The binder covers a surface of the ferredoxin-thioredoxin reductase catalytic chain where helices meet loops and hydrophobic side chains lie among charged ones. It is a nanobody of 119 residues, numbered sequentially rather than by an antibody scheme. Every structure and binding call here is predicted, not measured.

Target sequence: MRKTPKNLESLHKFAEAYAKLSRTYFCIDQSITALVIEGLARHKDDYGAPLCPCRHYENKKTEVLAAYWNCPCVPMRERKECHCMLFLQPSNEFSGESQLISKDDLQKHLS

Starting binder: QLQLQESGPGLVKPSETLSLTCTVSGGSISNKNYYWGWIRQPPGKGLEWIGHIGAFGFTEYEPSLENRVTISVDTSKNQFSLKLSSVTAADTAVYYCARESFTTDELHRGQGTLVTVSS

Predicted complex (target, then binder):
Amino acid sequence: MRKTPKNLESLHKFAEAYAKLSRTYFCIDQSITALVIEGLARHKDDYGAPLCPCRHYENKKTEVLAAYWNCPCVPMRERKECHCMLFLQPSNEFSGESQLISKDDLQKHLS
Amino acid sequence: QLQLQESGPGLVKPSETLSLTCTVSGGSISNKNYYWGWIRQPPGKGLEWIGHIGAFGFTEYEPSLENRVTISVDTSKNQFSLKLSSVTAADTAVYYCARESFTTDELHRGQGTLVTVSS
């Protein structure tokens, strides 16, 4: 049985705030949104930073220290390029219309 | 109990396409908590990650292999596959399919299958 990450609420709030700040939207499939938020939270719990959960790393502690892929990662900050499809530009074919995901919807997709 | 079984030809000619299939039992390939991936071990070397695919079809590949690799899923058969094109002797390795946890460091690997690239 998986435990809820300690940082789930904080990464949930971060994701909604950053989508608004960056003028990006969550995916049309909000199960992806929920899964990525959980992955960020688990990485923060385990490694001390919200390292992108959607990439393969040889050593996650090294990548956390390098900070390049800590969310919001350098590609996202510089080019609005999110490899997890968490923060999508309106022109992206997978972009939804929402910058919010309710706590209930988040939990529903993670159970 | 989760099991991953590699299948495919053990011998591939240079310049041809290496094609392997992983059959998943004891779990669903559509489970979005997991990535389904391929790794390999060339003789005398360490493990090399090739790539993975998530439940929604999103892929990531090792940059040095990206031009030659395709990973795909057949949900009706509970299988995923690897195609590696234009092979050379450098692609000779034991190939493993794997289930990678999206949210933890857990990894489950198959037994591996040797693929030899030889004339």

Each candidate modifies the baseline, the best design so far. Substitutions are always in the binder, and the partners they contact are in the target.

Candidate 1 is Glu60→Gly in CDR2. The starting design has no reliable pose, so Glu60 has no assignable partners. With this substitution, the predicted complex is weaker. The pose remains uncertain, leaving no contacts to explain the result.

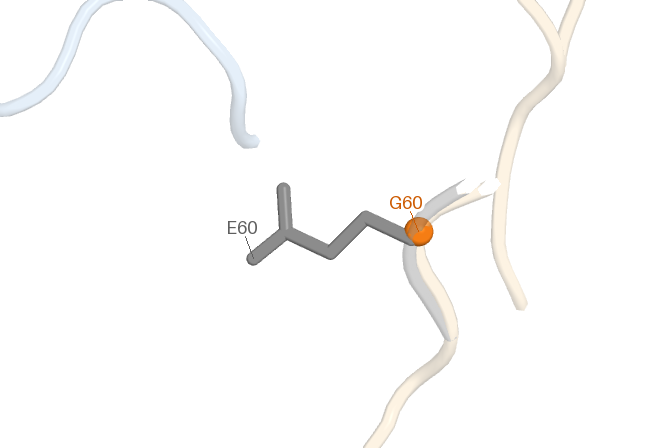
Glu60→Gly, with the old binder laid onto the new pose: the old side chain is gray, the new orange, and target residues blue, though none is near enough to appear here. Dashes in these pictures mark polar contacts in a single prediction; the text goes by what most predictions agree on, which may be fewer bonds.

Candidate 2 is His52→Arg, also in CDR2 and also without known partners. Predicted binding verdict: greatly improved. A defined pose appears, in which Arg52 hydrogen-bonds to the backbone of target Cys54 and Arg55 and rests against His56. Arginine's length and hydrogen-bond donors probably let it anchor this loop. This becomes the baseline.

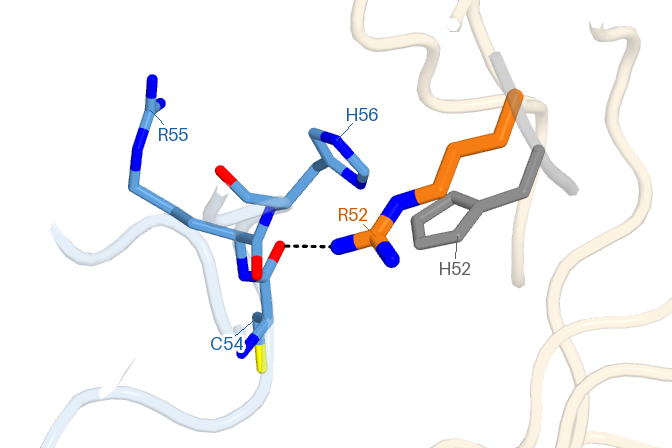
His52→Arg beside target Cys54, Arg55 and His56.

Candidate 3 is Glu60→Asp. Glu60 now lies against target Arg55 and His56, forming a salt bridge with the first and a hydrogen bond to the backbone of the second. What the substitution does is sharply reduce predicted binding. The binder can no longer be placed reliably. Aspartate keeps the charge but is one carbon shorter, which suggests that reach matters in this pose.

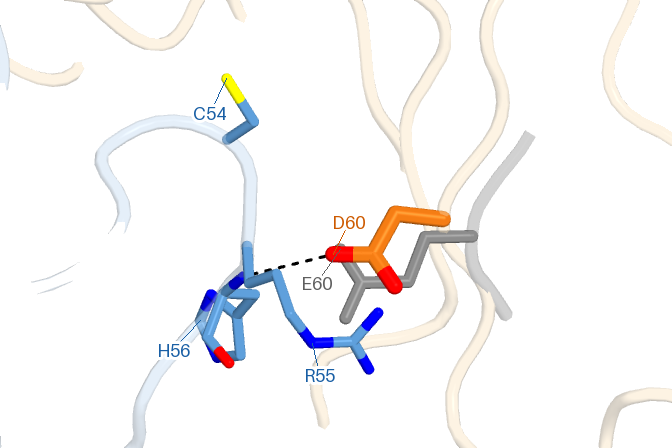
Glu60→Asp beside target Cys54, Arg55 and His56.

Candidate 4 is Lys32→Met + Phe58→Gly + Thr103→Asn + Asp105→Trp. Lys32 in CDR1 pairs with target Asp29, and Phe58 in CDR2 contacts Met85 and Phe94. In CDR3, Thr103 meets Leu35 and Glu38, while Asp105 hydrogen-bonds to Tyr47 and pairs with Lys60. The variant is entered as strongly destabilizing for predicted binding. No dependable pose survives. Removing two salt bridges is a plausible cause, but no single substitution can be blamed.

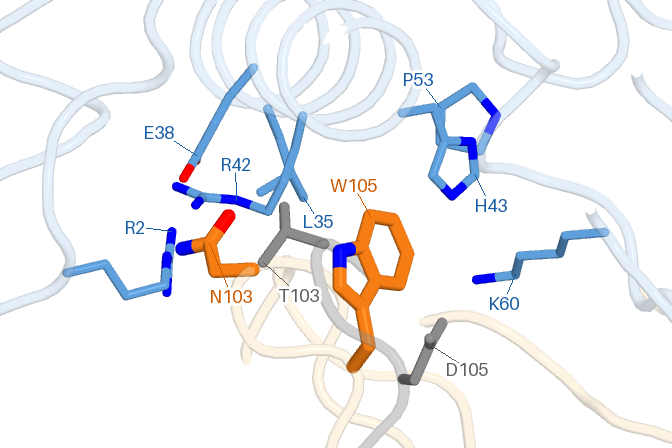
Asp105→Trp and Thr103→Asn laid onto the earlier pose, with target residues including Leu35, Glu38 and Lys60.

Candidate 5 is Asn33→Arg + Phe58→Ala. Asn33 in CDR1 only grazes target Leu35, and Phe58 sits against Met85 and Phe94. The pair comes out as a predicted gain. Arg33 lies along Leu35, forms a salt bridge with Glu38, and hydrogen-bonds to Ser111 and the His109 backbone at the target's C-terminal end. Ala58 has no persistent partner, and binder Phe56 loses target Cys27. Arginine's new contacts may outweigh these losses, though neither substitution is tested alone. Both enter the baseline.

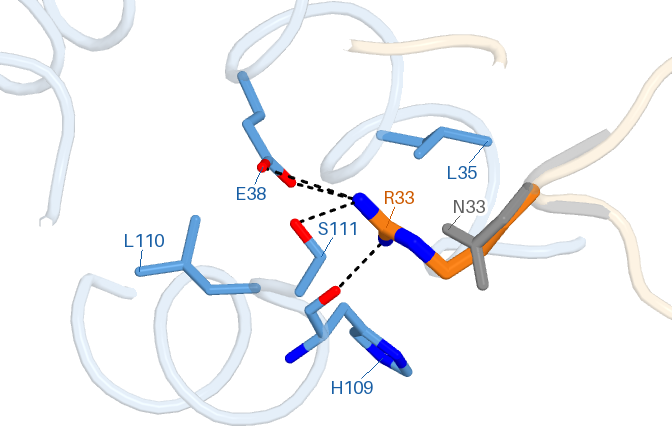
Asn33→Arg among target Leu35, Glu38, His109, Leu110 and Ser111.

Candidate 6 is Phe56→Leu + Glu60→Gly. Phe56 in CDR2 covers a hydrophobic patch of target Ile32, Met85 and Phe94, while Glu60 holds Arg55 and His56. When both are introduced, the modelled complex is much weaker. Leu56 keeps Met85 and Phe94 but misses Ile32, and Gly60 makes no lasting contact. The pose shifts, and binder Arg52 loses His56 and its bond to the Arg55 backbone. Loosening two parts of the interface together may explain the drop.

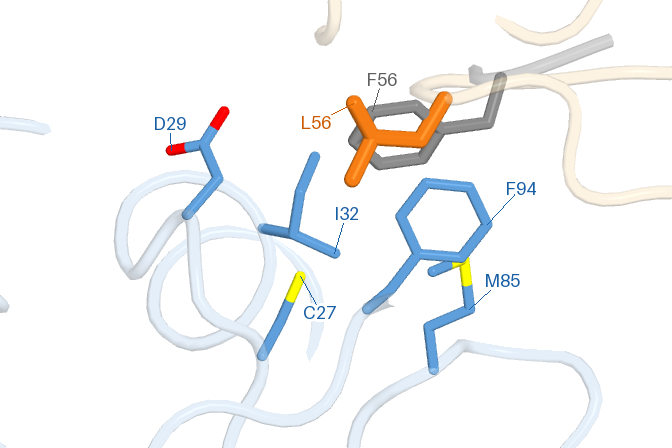
Phe56→Leu near target Cys27, Asp29, Ile32, Met85 and Phe94.

Candidate 7 is the reversion Arg52→His. Arg52 bonds to the backbone of target Cys54 and Arg55 and leans on Arg55 and His56. The verdict on computed binding: worsened. His52 only brushes these three residues, apparently too short to bond with them from this pose.

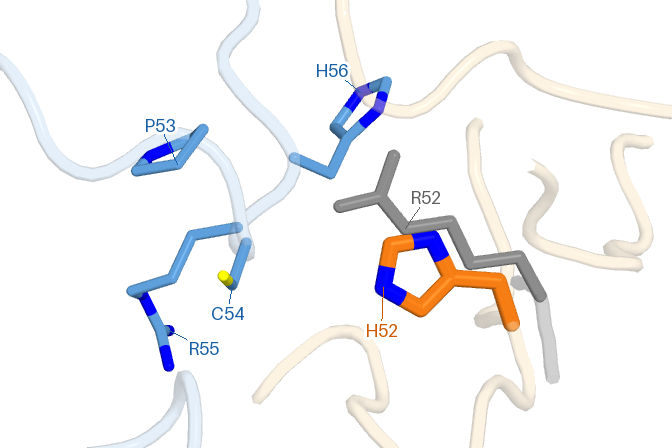
Arg52→His beside target Pro53, Cys54, Arg55 and His56.

Candidate 8 is Glu60→Gly alone, replacing the side chain that pairs with target Arg55 and bonds to the His56 backbone. Its effect is to reduce predicted binding. Glycine supplies neither interaction and finds no other stable partner, so the glutamate appears useful in this baseline.

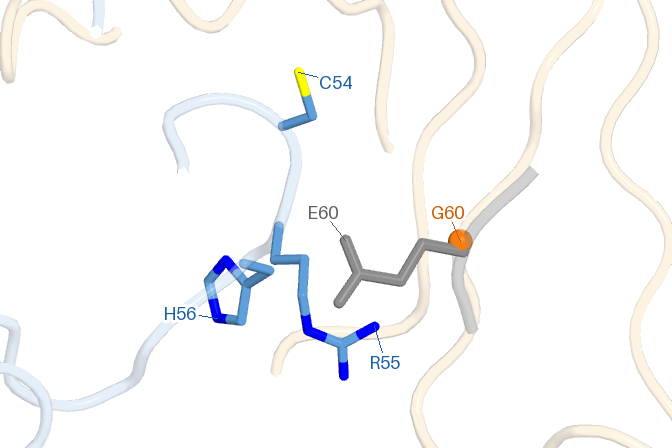
Glu60→Gly beside target Cys54, Arg55 and His56.

Candidate 9 is Phe56→Arg + Glu60→Thr + Glu100→Asp + Thr103→Gln. Phe56 covers the hydrophobic patch and Glu60 holds target Arg55 and His56. In CDR3, Glu100 skims His56 and Thr103 contacts Glu38. This entry is strongly destabilizing for the modelled complex. The pose becomes unreliable. A charge placed on the hydrophobic patch and the loss of Glu60 are both reasonable suspects, but their effects cannot be separated.

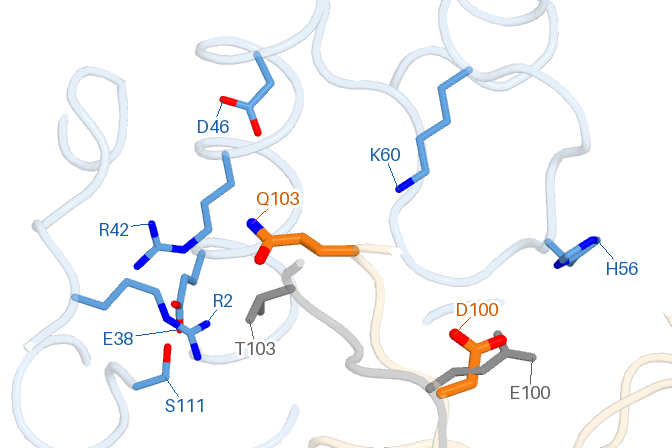
Thr103→Gln and Glu100→Asp laid onto the earlier pose, with target residues including Glu38, His56 and Lys60.

Candidate 10 is Gly54→Asn + Glu60→Gly + Glu100→Asp + Phe102→Tyr. Gly54 in CDR2 has no regular partner, Glu60 holds target Arg55 and His56, and Glu100 skims His56. Phe102 in CDR3 nestles against Leu35, Val36, Pro53 and Cys54. Assessed together, they give a predicted gain.

The new side chains add little directly: Asn54 grazes Met85, Gly60 grazes His83, Asp100 brushes Arg55 and His56, and Tyr102 keeps the old ring's partners except Pro53. However, the pose moves, and binder Tyr35 in CDR1 now rests on target Pro53 and hydrogen-bonds to the backbone of Pro53 and Arg55. Binder Arg33 loses its salt bridge, and Arg52 releases target Arg55 and His56. Tyr35 may be taking over the hold on this loop, making Glu60 dispensable. Which substitution drives the shift is unknown, and all four enter the baseline.

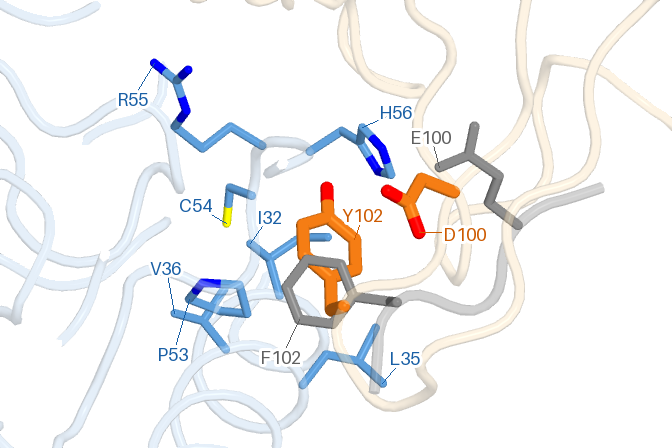
Phe102→Tyr and Glu100→Asp with target Ile32, Leu35, Val36 and Pro53 through His56.

Candidate 11 is Arg52→His on this new baseline, where Arg52 bonds to the backbone of target Cys54 and His83 and lies against His83. When histidine is introduced, the predicted complex is tighter. His52 keeps both bonds and also fits against Cys54. Elsewhere, binder Asp105 loses its bond to target Tyr47 but escapes the like charge of Asp46. The shifted pose seems to suit a compact ring where the earlier one needed arginine's reach. His52 is carried forward.

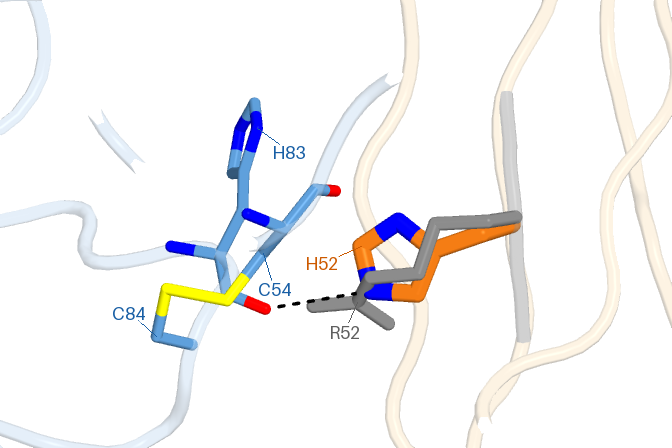
Arg52→His beside target Cys54, His83 and Cys84.

Candidate 12 is Lys32→Tyr + His52→Thr + Thr103→Val + Asp105→Gln. Lys32 and Asp105 pair with target Asp29 and Lys60, and His52 bridges Cys54 and His83. Thr103 contacts Leu35 and Glu38 and hydrogen-bonds to Ser111 and, through its own backbone, Arg2. Predicted binding verdict: much worse. Tyr32 lies on Ser31, Ile32 and Leu35, and Gln105 bonds to His43 and Lys60, but both salt bridges are gone. Thr52 scarcely reaches Cys54, and Val103 retains only the packing. The new contacts probably cannot repay the polar interactions lost.

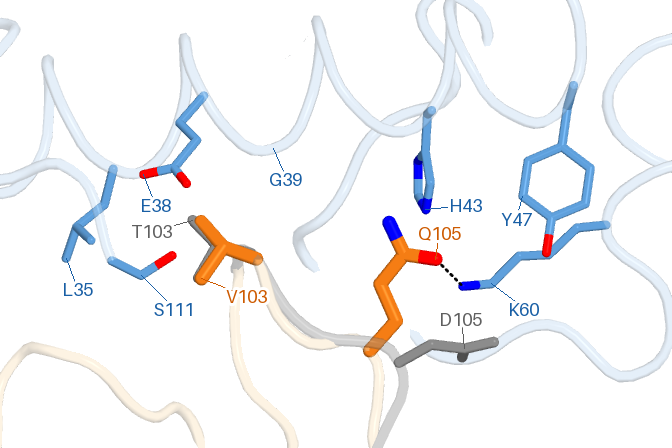
Thr103→Val and Asp105→Gln with target residues including Leu35, Glu38, His43 and Lys60.

Candidate 13 is Ser30→Thr, at a CDR1 position with no consistent target contact. What it does is leave predicted binding about as it was. Thr30 also finds no partner, which likely explains why the extra methyl matters little. The baseline keeps serine.

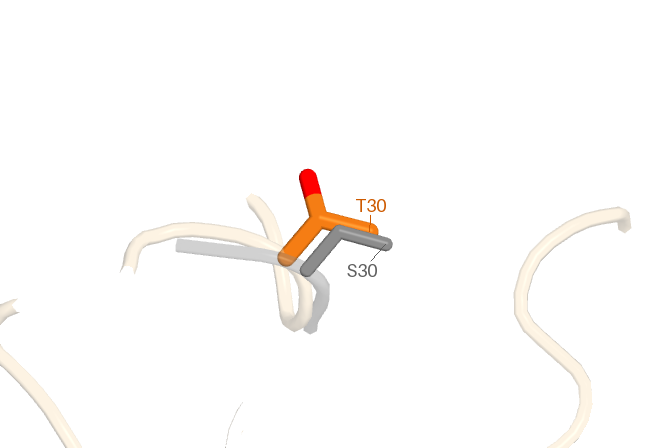
Ser30→Thr, with no target residue close enough to draw.

Candidate 14 is Gly60→His, where the glycine lightly touches target His83. It goes down as strongly destabilizing for computed binding. His60 settles against His83, but binder His52 loses both its bond and its packing there, and binder Ala58 loses a contact with target Met85. Binder Asp105 regains target Tyr47 while again approaching Asp46. The added ring appears to displace a more useful interaction than it provides.

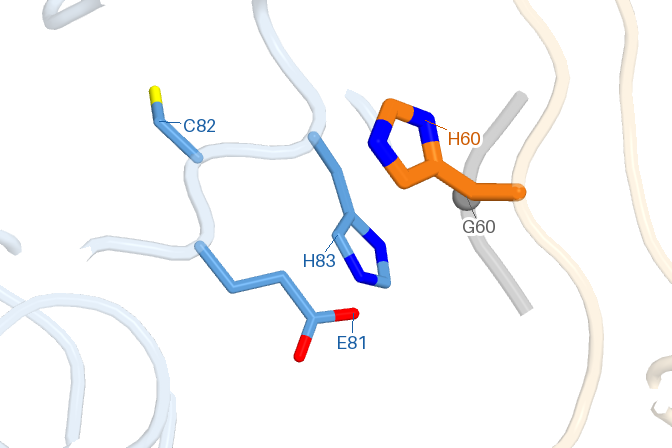
Gly60→His beside target Glu81, Cys82 and His83.

Candidate 15 is Ile29→Val + Phe56→Leu. Ile29 in CDR1 has no stable partner, while Phe56 contacts target Asp29, Ile32, Met85 and Phe94. The pair is assessed as roughly neutral for predicted binding. Val29 stays unengaged, and Leu56 keeps all but Met85. Binder Ala58 and Lys32 gain packing against target Phe94 and Asp29, while binder Thr103 loses its Ser111 bond and Arg33 nears the like charge of target Arg2. These changes may cancel out. The baseline is unchanged.

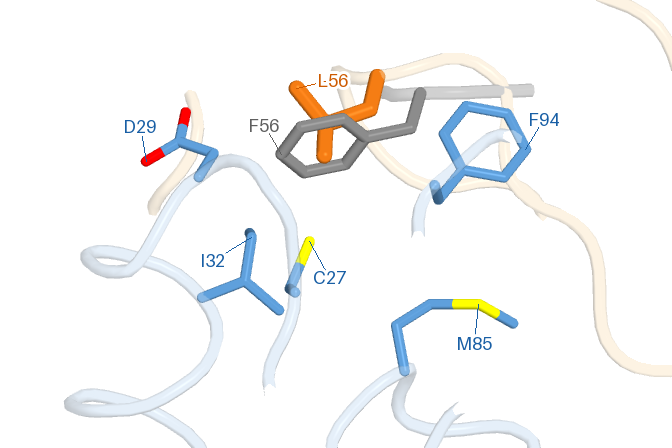
Phe56→Leu among target Cys27, Asp29, Ile32, Met85 and Phe94.

Candidate 16 is Lys32→Asn + His52→Gln + Ala58→Ile + Tyr61→Asn. Lys32 pairs with target Asp29, His52 bridges Cys54 and His83, Ala58 touches Met85, and Tyr61 in CDR2 grazes His83. With all four introduced, the predicted complex is much weaker. Asn32 hydrogen-bonds to Asp29 and Ser31, Gln52 keeps the Cys54 bond but leaves His83, Ile58 adds Phe94, and Asn61 has no partner. Binder Trp49 and Tyr102 lose target His56 and Ile32, respectively. Losing the salt bridge and the hold on His83 may be responsible, though neither is isolated.

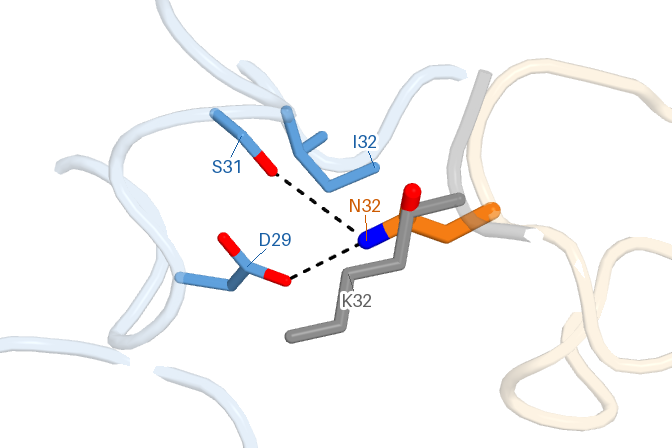
Lys32→Asn beside target Asp29, Ser31 and Ile32.

The best design overall is candidate 11: QLQLQESGPGLVKPSETLSLTCTVSGGSISNKRYYWGWIRQPPGKGLEWIGHINAFGATGYEPSLENRVTISVDTSKNQFSLKLSSVTAADTAVYYCARDSYTTDELHRGQGTLVTVSS

It differs from the start by Asn33→Arg + Gly54→Asn + Phe58→Ala + Glu60→Gly + Glu100→Asp + Phe102→Tyr, with position 52 back at histidine. Its predicted binding is far better than the start's, and its interface is modelled with confidence.

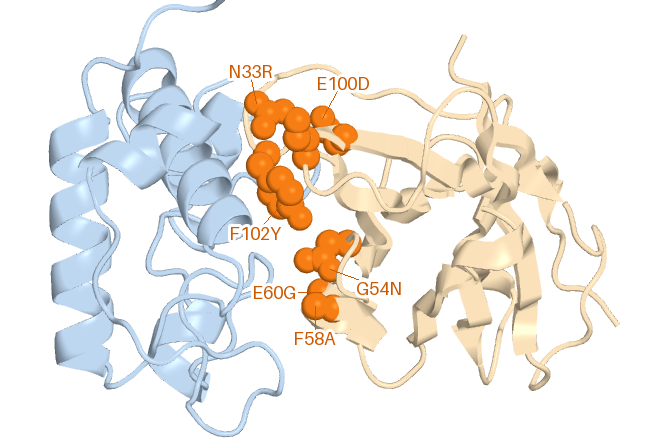
The whole final complex, with the target pale blue, the binder pale orange, and side chains that differ from the start as orange spheres.

For this target, the predictions favor hydrogen bonds to exposed loop backbone: binder Tyr35 to target Pro53 and Arg55, and binder His52 to target Cys54 and His83. They favor hydrophobic cover nearby, with the binder's Tyr102 ring on target Ile32, Leu35 and Val36, and Phe56, or apparently leucine, over Ile32 and Phe94. Around these, binder Arg33 and Thr103 reach target Leu35 and Ser111, while binder Lys32 and Asp105 complement target Asp29 and Lys60. The framework adds untested contacts, including salt bridges from binder Glu62 and Glu66 to target Arg55 and Arg79.

Binder positions 52 and 60 are best chosen with the pose in mind. The earlier pose favors the long arginine and glutamate, whereas the final one favors histidine at 52 with glycine at 60. The predictions argue against crowding target His83 from position 60 and, less certainly because the substitutions come in groups, against a charge at binder position 56 or neutral replacements for Lys32 and Asp105.